# Shaping a minibinder for an Aeromonas methyltransferase domain-containing protein

The target is a methyltransferase domain-containing protein from Aeromonas.

Target sequence: MQKKEWEKGVLSEVQFWSSWVRERGGLWPRDFLDRLDPDLPLRGTLHDLVSSCDGTVITILDCGAGPLTILGKKHTNKRIKITAIDALADEYHKFNYPSPPPILTELCETEHILDSFAKNSFDITYARNTLDHSYDPIRCIMNMIEVTRPGGYIYIQHSANEAEHEKYNGMHQWNFCIENGSLYVWNKRERVDICDLIRGLVCVEAISENGSIHVDVIFRKL

Starting minibinder: MSFDLSDLDDENASDGEKQKRYKKFYKKLLKIYKELKASDDPKALDYLLDLAMNAIQAYIIIRSKATPKILKDYKELISKIHDEIEYRLKKLQ

Structure prediction before any mutation:
Amino acid sequence: MQKKEWEKGVLSEVQFWSSWVRERGGLWPRDFLDRLDPDLPLRGTLHDLVSSCDGTVITILDCGAGPLTILGKKHTNKRIKITAIDALADEYHKFNYPSPPPILTELCETEHILDSFAKNSFDITYARNTLDHSYDPIRCIMNMIEVTRPGGYIYIQHSANEAEHEKYNGMHQWNFCIENGSLYVWNKRERVDICDLIRGLVCVEAISENGSIHVDVIFRKL
Amino acid sequence: MSFDLSDLDDENASDGEKQKRYKKFYKKLLKIYKELKASDDPKALDYLLDLAMNAIQAYIIIRSKATPKILKDYKELISKIHDEIEYRLKKLQ
Repeated sequence: MQKKEWEKGVLSEVQFWSSWVRERGGLWPRDFLDRLDPDLPLRGTLHDLVSSCDGTVITILDCGAGPLTILGKKHTNKRIKITAIDALADEYHKFNYPSPPPILTELCETEHILDSFAKNSFDITYARNTLDHSYDPIRCIMNMIEVTRPGGYIYIQHSANEAEHEKYNGMHQWNFCIENGSLYVWNKRERVDICDLIRGLVCVEAISENGSIHVDVIFRKL
Repeated sequence: MSFDLSDLDDENASDGEKQKRYKKFYKKLLKIYKELKASDDPKALDYLLDLAMNAIQAYIIIRSKATPKILKDYKELISKIHDEIEYRLKKLQ
């Protein structure tokens, strides 16, 4: 996707989140309240990944976090330090929140993480349903790997083939899918086998079944 | 080891100059790969990992602009770097 096409979708994305905050989560009010809870527990796979990290303070980067990070803030045995980033953070700061966000999203494009953060500086980097909105999701994945410390994790979640389902409307310009045991990132112009591209840099700790409608991939950085 | 990727992303350069810069950077990567492959330095694995990262980042920058031959050269070199990383990791087991 060209950056100019991505920029045209930005207004729509800001309007969506503005509405979501104004309506206190819209159809999902519990999700909204949860994201404002500073004591929200970390659950499921992310809880387990934090447990697997060495040390007592575990740093997590939430890439494309939106106005309110979905991440839980508490772990059973370890302290969590969350950094949330989004390219649209300056717009999100203008919203009228009913209480202060427990974690303020910082202005940073995932394509340019290394401008703000040192390589090897996070235990876990995380992206959920946001990389298909990027002008260069392949660069985003590489940057997530680079800022993750050796032995740390890169965790990517996406609805499969979202740009095809949304007919490339708005910011939906890229598709993610699992095929032949690998993560593919593709659009009308290109198709990249991610696991092949990065195979010496990571171990694949978990990957969804081929053809899954939900893409879940965990890389461990070597 | 120092890599400056900014030369590869200069939109003001002519197409011919761009391809020349891509080839020059490829030759730098290849030279370093050959030196690391031949090395018994225990840090060579760390340097190979850094080399792979920079080679992949270069490939990403140039992938829509470079000729098919240059892209093939980059992909083949990335594969060789990965093979050497995997070989050295197996030796540590």

All structures and binding effects described here are computed predictions, not measurements.

## Round 1: Ile56, Ser79 and Ile85

Three binder swaps come together: Ile56 to Thr, Ser79 to Asn and Ile85 to Leu. The result is a large predicted loss, so the starting design remains the incumbent, the best so far.

Originally, Ile56 rests against the target's Met142, Leu197 and Leu201, Ser79 hydrogen-bonds to its Arg199, and Ile85 lies against its Gly200. The variant cannot be placed reliably on the target. Small, polar threonine plausibly suits a greasy patch poorly, but any of the swaps could be responsible.

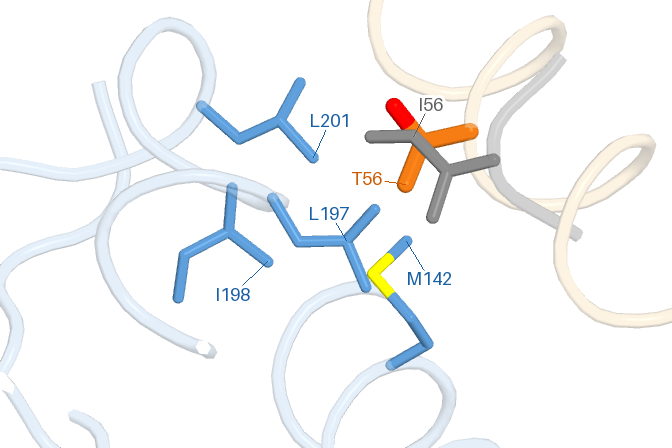
Ile56 to Thr beside the target's Met142, Leu197 and Leu201, with the old side chain gray, the new one orange and target residues blue. Dashes in these pictures mark polar contacts in a single prediction; a bond that most other predictions lack is treated as absent in the text.

## Round 2: Arg63

The binder's Arg63 changes to Gln. This is predicted to diminish binding sharply, and the swap is dropped.

Arginine forms salt bridges with the target's Asp136 and Glu190 and leans on its Ile138. Glutamine is shorter and neutral, and no dependable binding arrangement emerges with it. That suggests this acidic site wants a long, positive side chain.

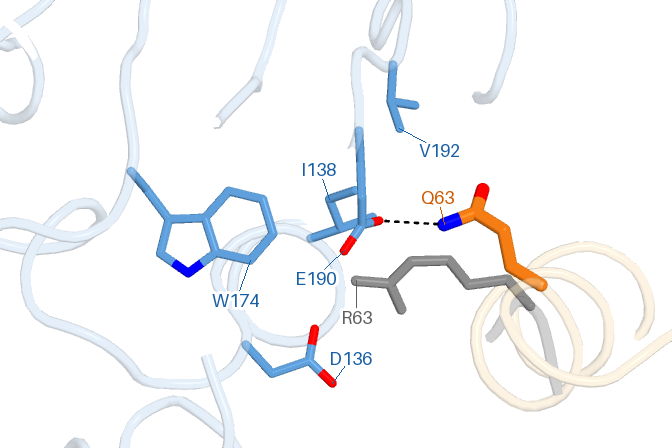
Arg63 to Gln near the target's Asp136, Ile138 and Glu190.

## Round 3: His82 and Leu89

The binder takes His82 to Asn and Leu89 to Arg. The pair outperforms the incumbent in silico and replaces it.

Asn82 keeps histidine's hydrogen bonds to the target backbone at Leu197 and Gly200, while giving up contact with Ile198. The longer Arg89 settles against the target's Leu222, which leucine only grazed, and the binder's Ile78 now meets target Leu197. Closer packing may explain the gain, though neither swap is tested alone.

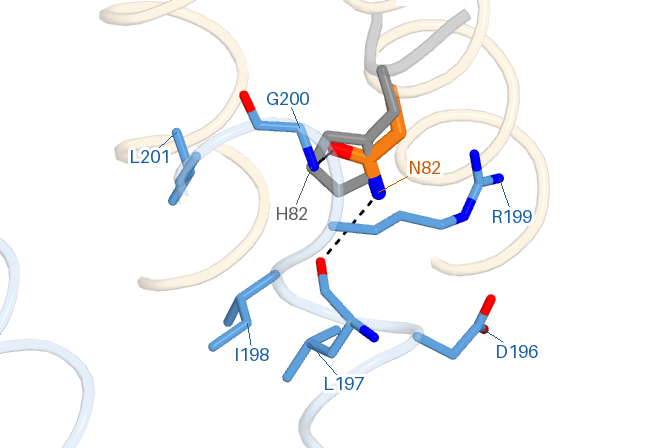
His82 to Asn alongside the target's Leu197, Arg199 and Gly200.

## Round 4: Ile60, Ile78 and Glu86

The binder swaps are Ile60 to Thr, Ile78 to Leu and Glu86 to Gln. This design ranks lower and is set aside.

Thr60 still touches the target's Ile138 and Arg139 but loses Met142, and Leu78 only brushes target Leu197. Gln86 hydrogen-bonds to the target's Arg199 where glutamate made a salt bridge. Both thinner packing and the missing charge could contribute.

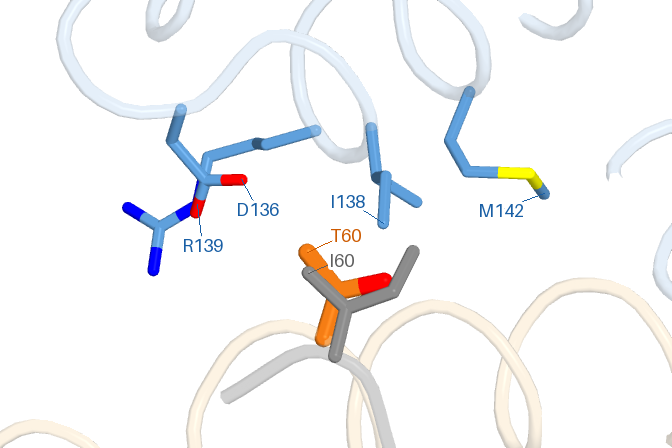
Ile60 to Thr near the target's Ile138, Arg139 and Met142.

## Round 5: Leu49 and Arg63

Leu49 to Ser is paired with Arg63 to Lys in the binder. Predicted binding is about unchanged, and the incumbent stays.

Leu49 only skims the target's Gly200 and Leu201, so serine has little to lose. Lys63 gives up the salt bridge to target Asp136 but keeps the one to Glu190. Set against the glutamine result, this suggests that positive charge matters more here than arginine's particular shape.

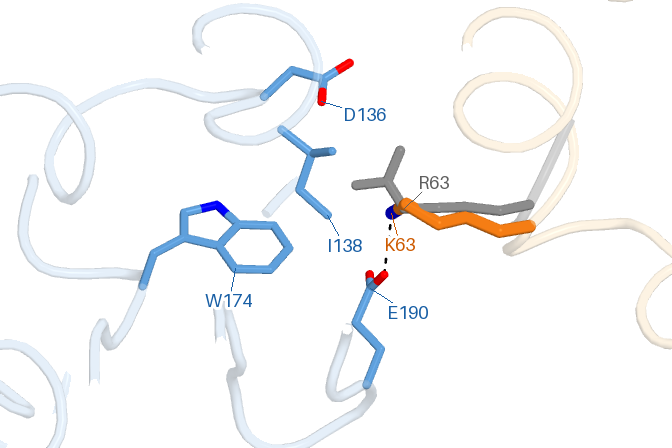
Arg63 to Lys near the target's Asp136 and Glu190.

## Round 6: Leu49

A single binder swap, Leu49 to Phe, is predicted to boost binding. It joins the incumbent.

Where leucine hardly reached the surface, the aromatic ring lies against the target's Leu201, Lys221 and Leu222. The binder's Arg63 also regains contact with target Ile138. A larger hydrophobic side chain seems to fill space that both leucine and serine leave unused.

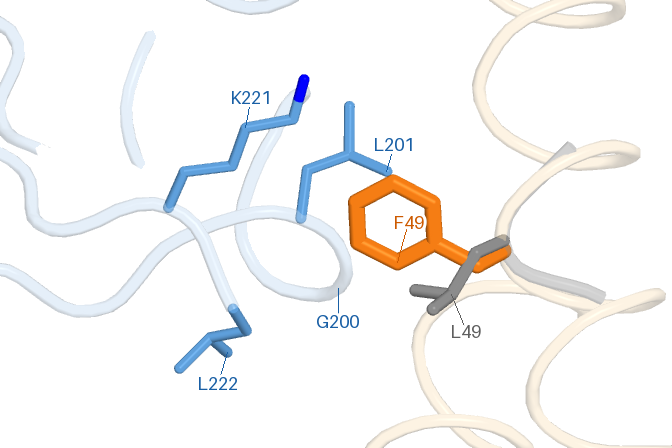
Leu49 to Phe beside the target's Leu201, Lys221 and Leu222.

## Round 7: Ser79 and Glu86

The binder receives Ser79 to Ile and Glu86 to Ile. The variant underperforms in silico, and neither swap is kept.

Both original residues engage the target's Arg199, serine through hydrogen bonds and glutamate through a salt bridge. Ile79 scarcely touches it, while Ile86 offers only nonpolar contact with it and the neighboring Gly200. Removing polar partners from a charged group is the likely cost.

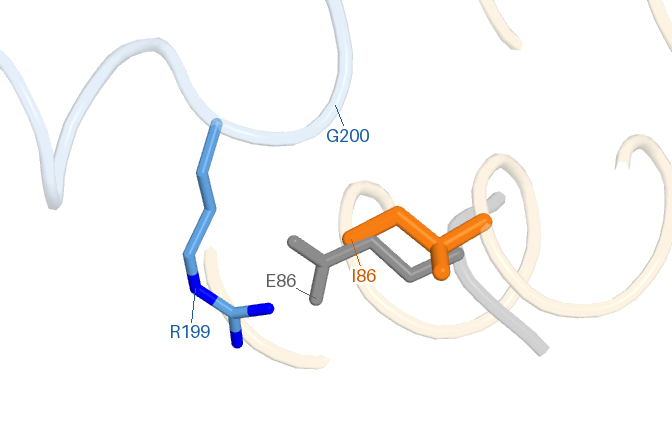
Glu86 to Ile next to the target's Arg199 and Gly200.

## Round 8: Ile60, Asn82 and Ile85

Ile60 to Val, Asn82 to Phe and Ile85 to Val enter the binder together. They rank far lower, leaving the incumbent in place.

Phe82 lies along the target's Arg199, Gly200 and Leu201, but its ring cannot reproduce asparagine's hydrogen bonds to the backbone. Both valines come up short: Val60 loses target Met142, and Val85 makes no lasting target contact. The damage cannot be assigned to one swap.

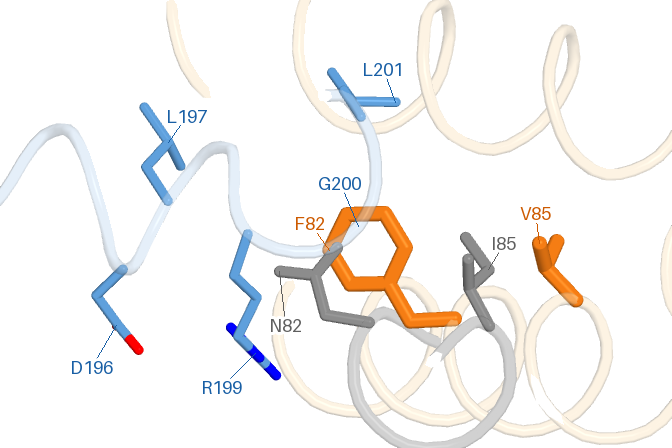
Asn82 to Phe and Ile85 to Val by the target's Leu197, Arg199, Gly200 and Leu201.

## Round 9: Gln57 and Ser64

The binder changes are Gln57 to Tyr and Ser64 to Gln. They bring a predicted gain, and both carry forward.

Tyr57 preserves glutamine's hydrogen bonds to the target's Asn143 and Glu146, adds bonds to the backbone of Met142 and Asn143, and rests on Met142 and Glu146. Tyrosine suits such a mixed surface because it combines a ring with a hydroxyl. In a binder loop, Gln64 hydrogen-bonds to the target's Gln2 and Glu190, where serine had no stable contact. Either swap, or both, may supply the gain.

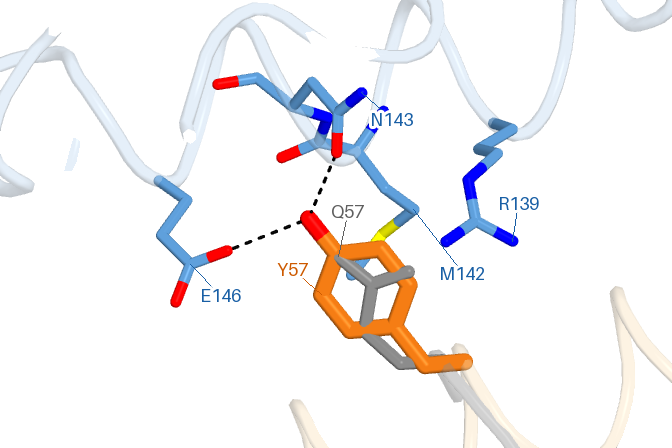
Gln57 to Tyr against the target's Met142, Asn143 and Glu146.

## Round 10: Tyr47 and Ser79

Tyr47 to Asp accompanies Ser79 to Gln in the binder. The design ranks about level with the incumbent and is not adopted.

Neither residue at position 47 holds a target contact. Gln79 still hydrogen-bonds to the target's Arg199 and also reaches Asp196, but the binder's Tyr57 no longer rests on target Glu146. These changes may offset each other.

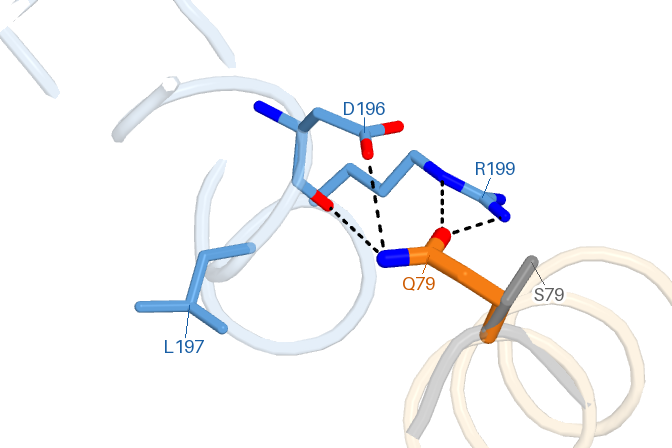
Ser79 to Gln near the target's Asp196 and Arg199.

## Round 11: Met53, Tyr59 and Ile78

This round combines Met53 to Ile, Tyr59 to Lys and Ile78 to His in the binder. A large predicted loss follows, and all are discarded.

Ile53 keeps the target's Glu146 and Leu201 but loses Met142. His78 only glances off target Leu197, where isoleucine sat snugly, and position 59 makes marginal contact with that leucine before and after. The binder's Tyr57 also loses its bonds to the target backbone. More polar neighbors may suit Leu197 poorly, but the cause is not isolated.

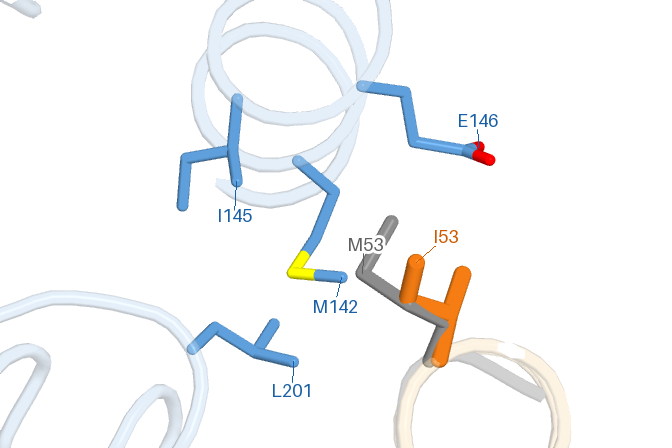
Met53 to Ile among the target's Met142, Glu146 and Leu201.

## Round 12: Met53 and Lys75

The binder gets Met53 to Arg and Lys75 to Tyr. In silico it performs about the same, so the incumbent holds.

Arg53 loses the target's Met142 and gains a salt bridge to Glu146, while approaching the positive Lys119. Tyr75, unlike lysine, engages the target, hydrogen-bonding to Asp196 and touching Leu197. Meanwhile, the binder's Phe49 slips off target Leu201 and Lys221. The gains and losses appear to balance.

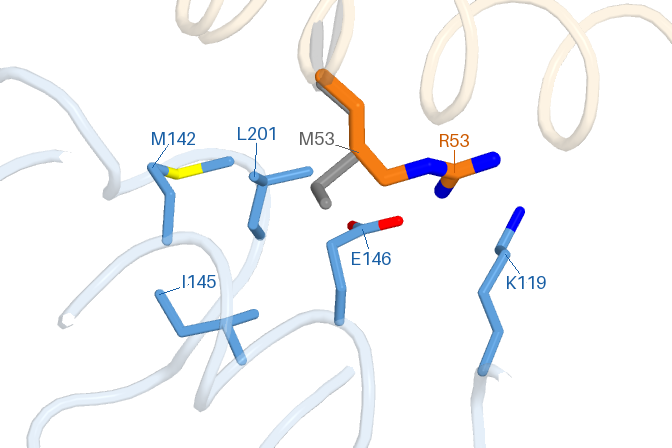
Met53 to Arg near the target's Lys119, Glu146 and Leu201.

## Round 13: Tyr57, Ile60 and Glu86

Tyr57 to Leu, Ile60 to Gln and Glu86 to Asn are made in the binder. The trio underperforms badly in silico and is dropped.

Leu57 still touches the target's Met142 but forfeits tyrosine's hydrogen bonds. Gln60 bonds to target Asp136 and leaves Arg139 and Met142, while the binder's Arg63 loses its salt bridge to that same aspartate. Asn86 exchanges the salt bridge with target Arg199 for a bond to its backbone. Each change offers a plausible share of the loss.

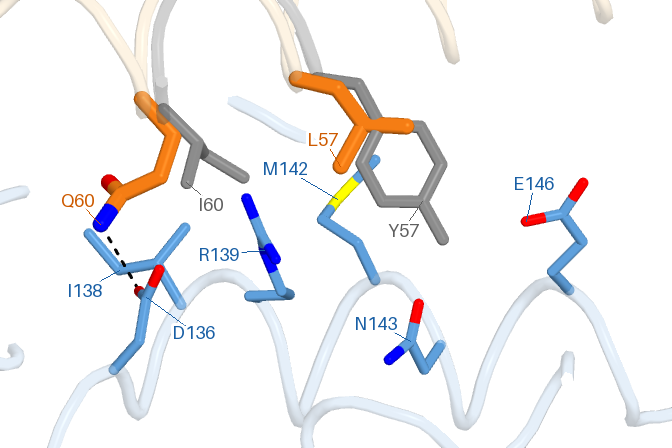
Tyr57 to Leu and Ile60 to Gln near the target's Asp136, Met142, Asn143 and Glu146.

## Round 14: Arg63 and Ser79

The binder swaps are Arg63 to Ser and Ser79 to Gln. Together they are predicted to diminish binding greatly, and the incumbent stands.

Ser63 loses the salt bridges to the target's Asp136 and Glu190, only just reaching the latter. Gln79 again hydrogen-bonds to target Asp196 and Arg199. Since it was tolerated in round 10, the missing charge at position 63 is the likelier cause, echoing round 2.

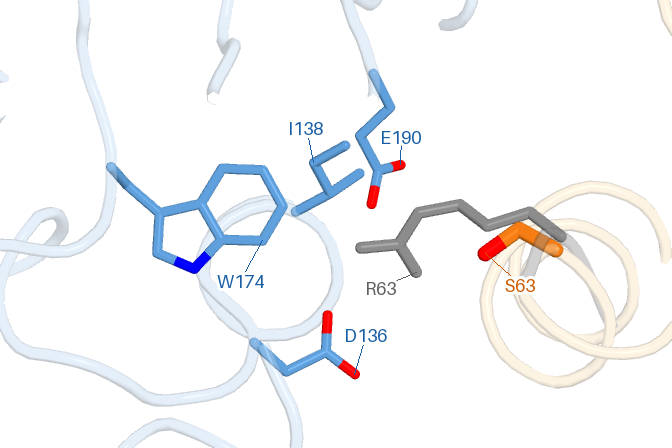
Arg63 to Ser near the target's Asp136 and Glu190.

## Round 15: Tyr47, Met53 and Ser79

Tyr47 to Asp, Met53 to Arg and Ser79 to Gln are combined in the binder. The design ranks higher and becomes the incumbent.

Arg53 forms a salt bridge with the target's Glu146, still close to Lys119, and Gln79 hydrogen-bonds to its Asp196 and Arg199. Asp47 stays clear of the target, and the binder's Phe49 again loses target Leu201 and Lys221. Each swap appeared earlier in a design that merely tied, and the contacts do not explain why this combination does better.

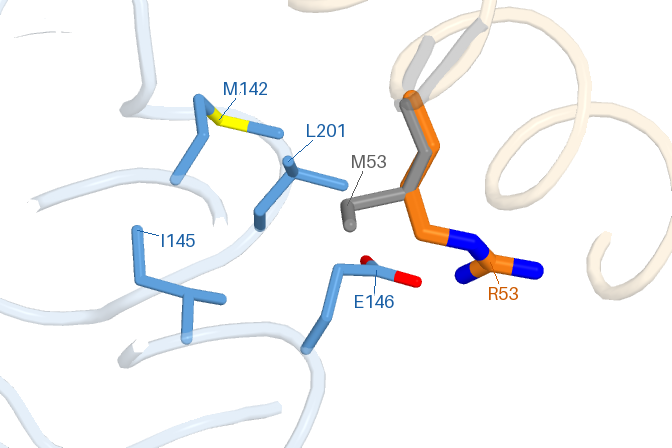
Met53 to Arg beside the target's Met142, Glu146 and Leu201.

## What this target wants

The round 15 design is the overall best, with a confidently modelled interface and a large predicted gain over the start. It carries Asp47, Phe49, Arg53, Tyr57, Gln64, Gln79, Asn82 and Arg89.

Final minibinder: MSFDLSDLDDENASDGEKQKRYKKFYKKLLKIYKELKASDDPKALDDLFDLARNAIYAYIIIRQKATPKILKDYKELIQKINDEIEYRRKKLQ

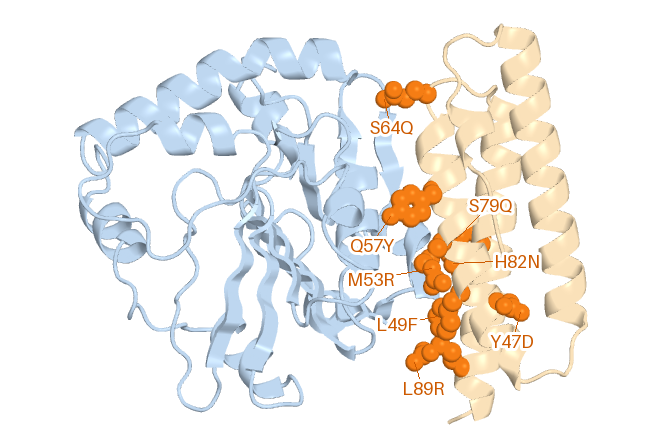
The final complex, with the target pale blue, the binder pale orange and side chains that differ from the start shown as orange spheres.

The binder's third and fourth helices carry most of the interface. The clearest predictions come from single swaps: they favor a positive residue at binder position 63, facing the target's Asp136 and Glu190, and a large hydrophobic one at 49, beside its Leu222.

Grouped swaps give more tentative guidance. They favor isoleucine at binder positions 56, 60, 78 and 85, covering the target's Ile138, Met142, Leu197 and Gly200. Around target Asp196 to Gly200, they favor polar binder residues: Gln79 and Asn82 for hydrogen bonds, and Glu86 pairing with Arg199, as the unchanged Asp83 also does. Arg53 and Tyr57 on the binder suit the target's Glu146 region, while Gln64 and Arg89 extend contact to its Glu190 and Leu222, respectively.

The predictions argue against neutralizing binder position 63 or 86, putting smaller or more polar residues in place of those isoleucines, and trading the hydrogen bonds at 57, 79 or 82 for purely hydrophobic contact.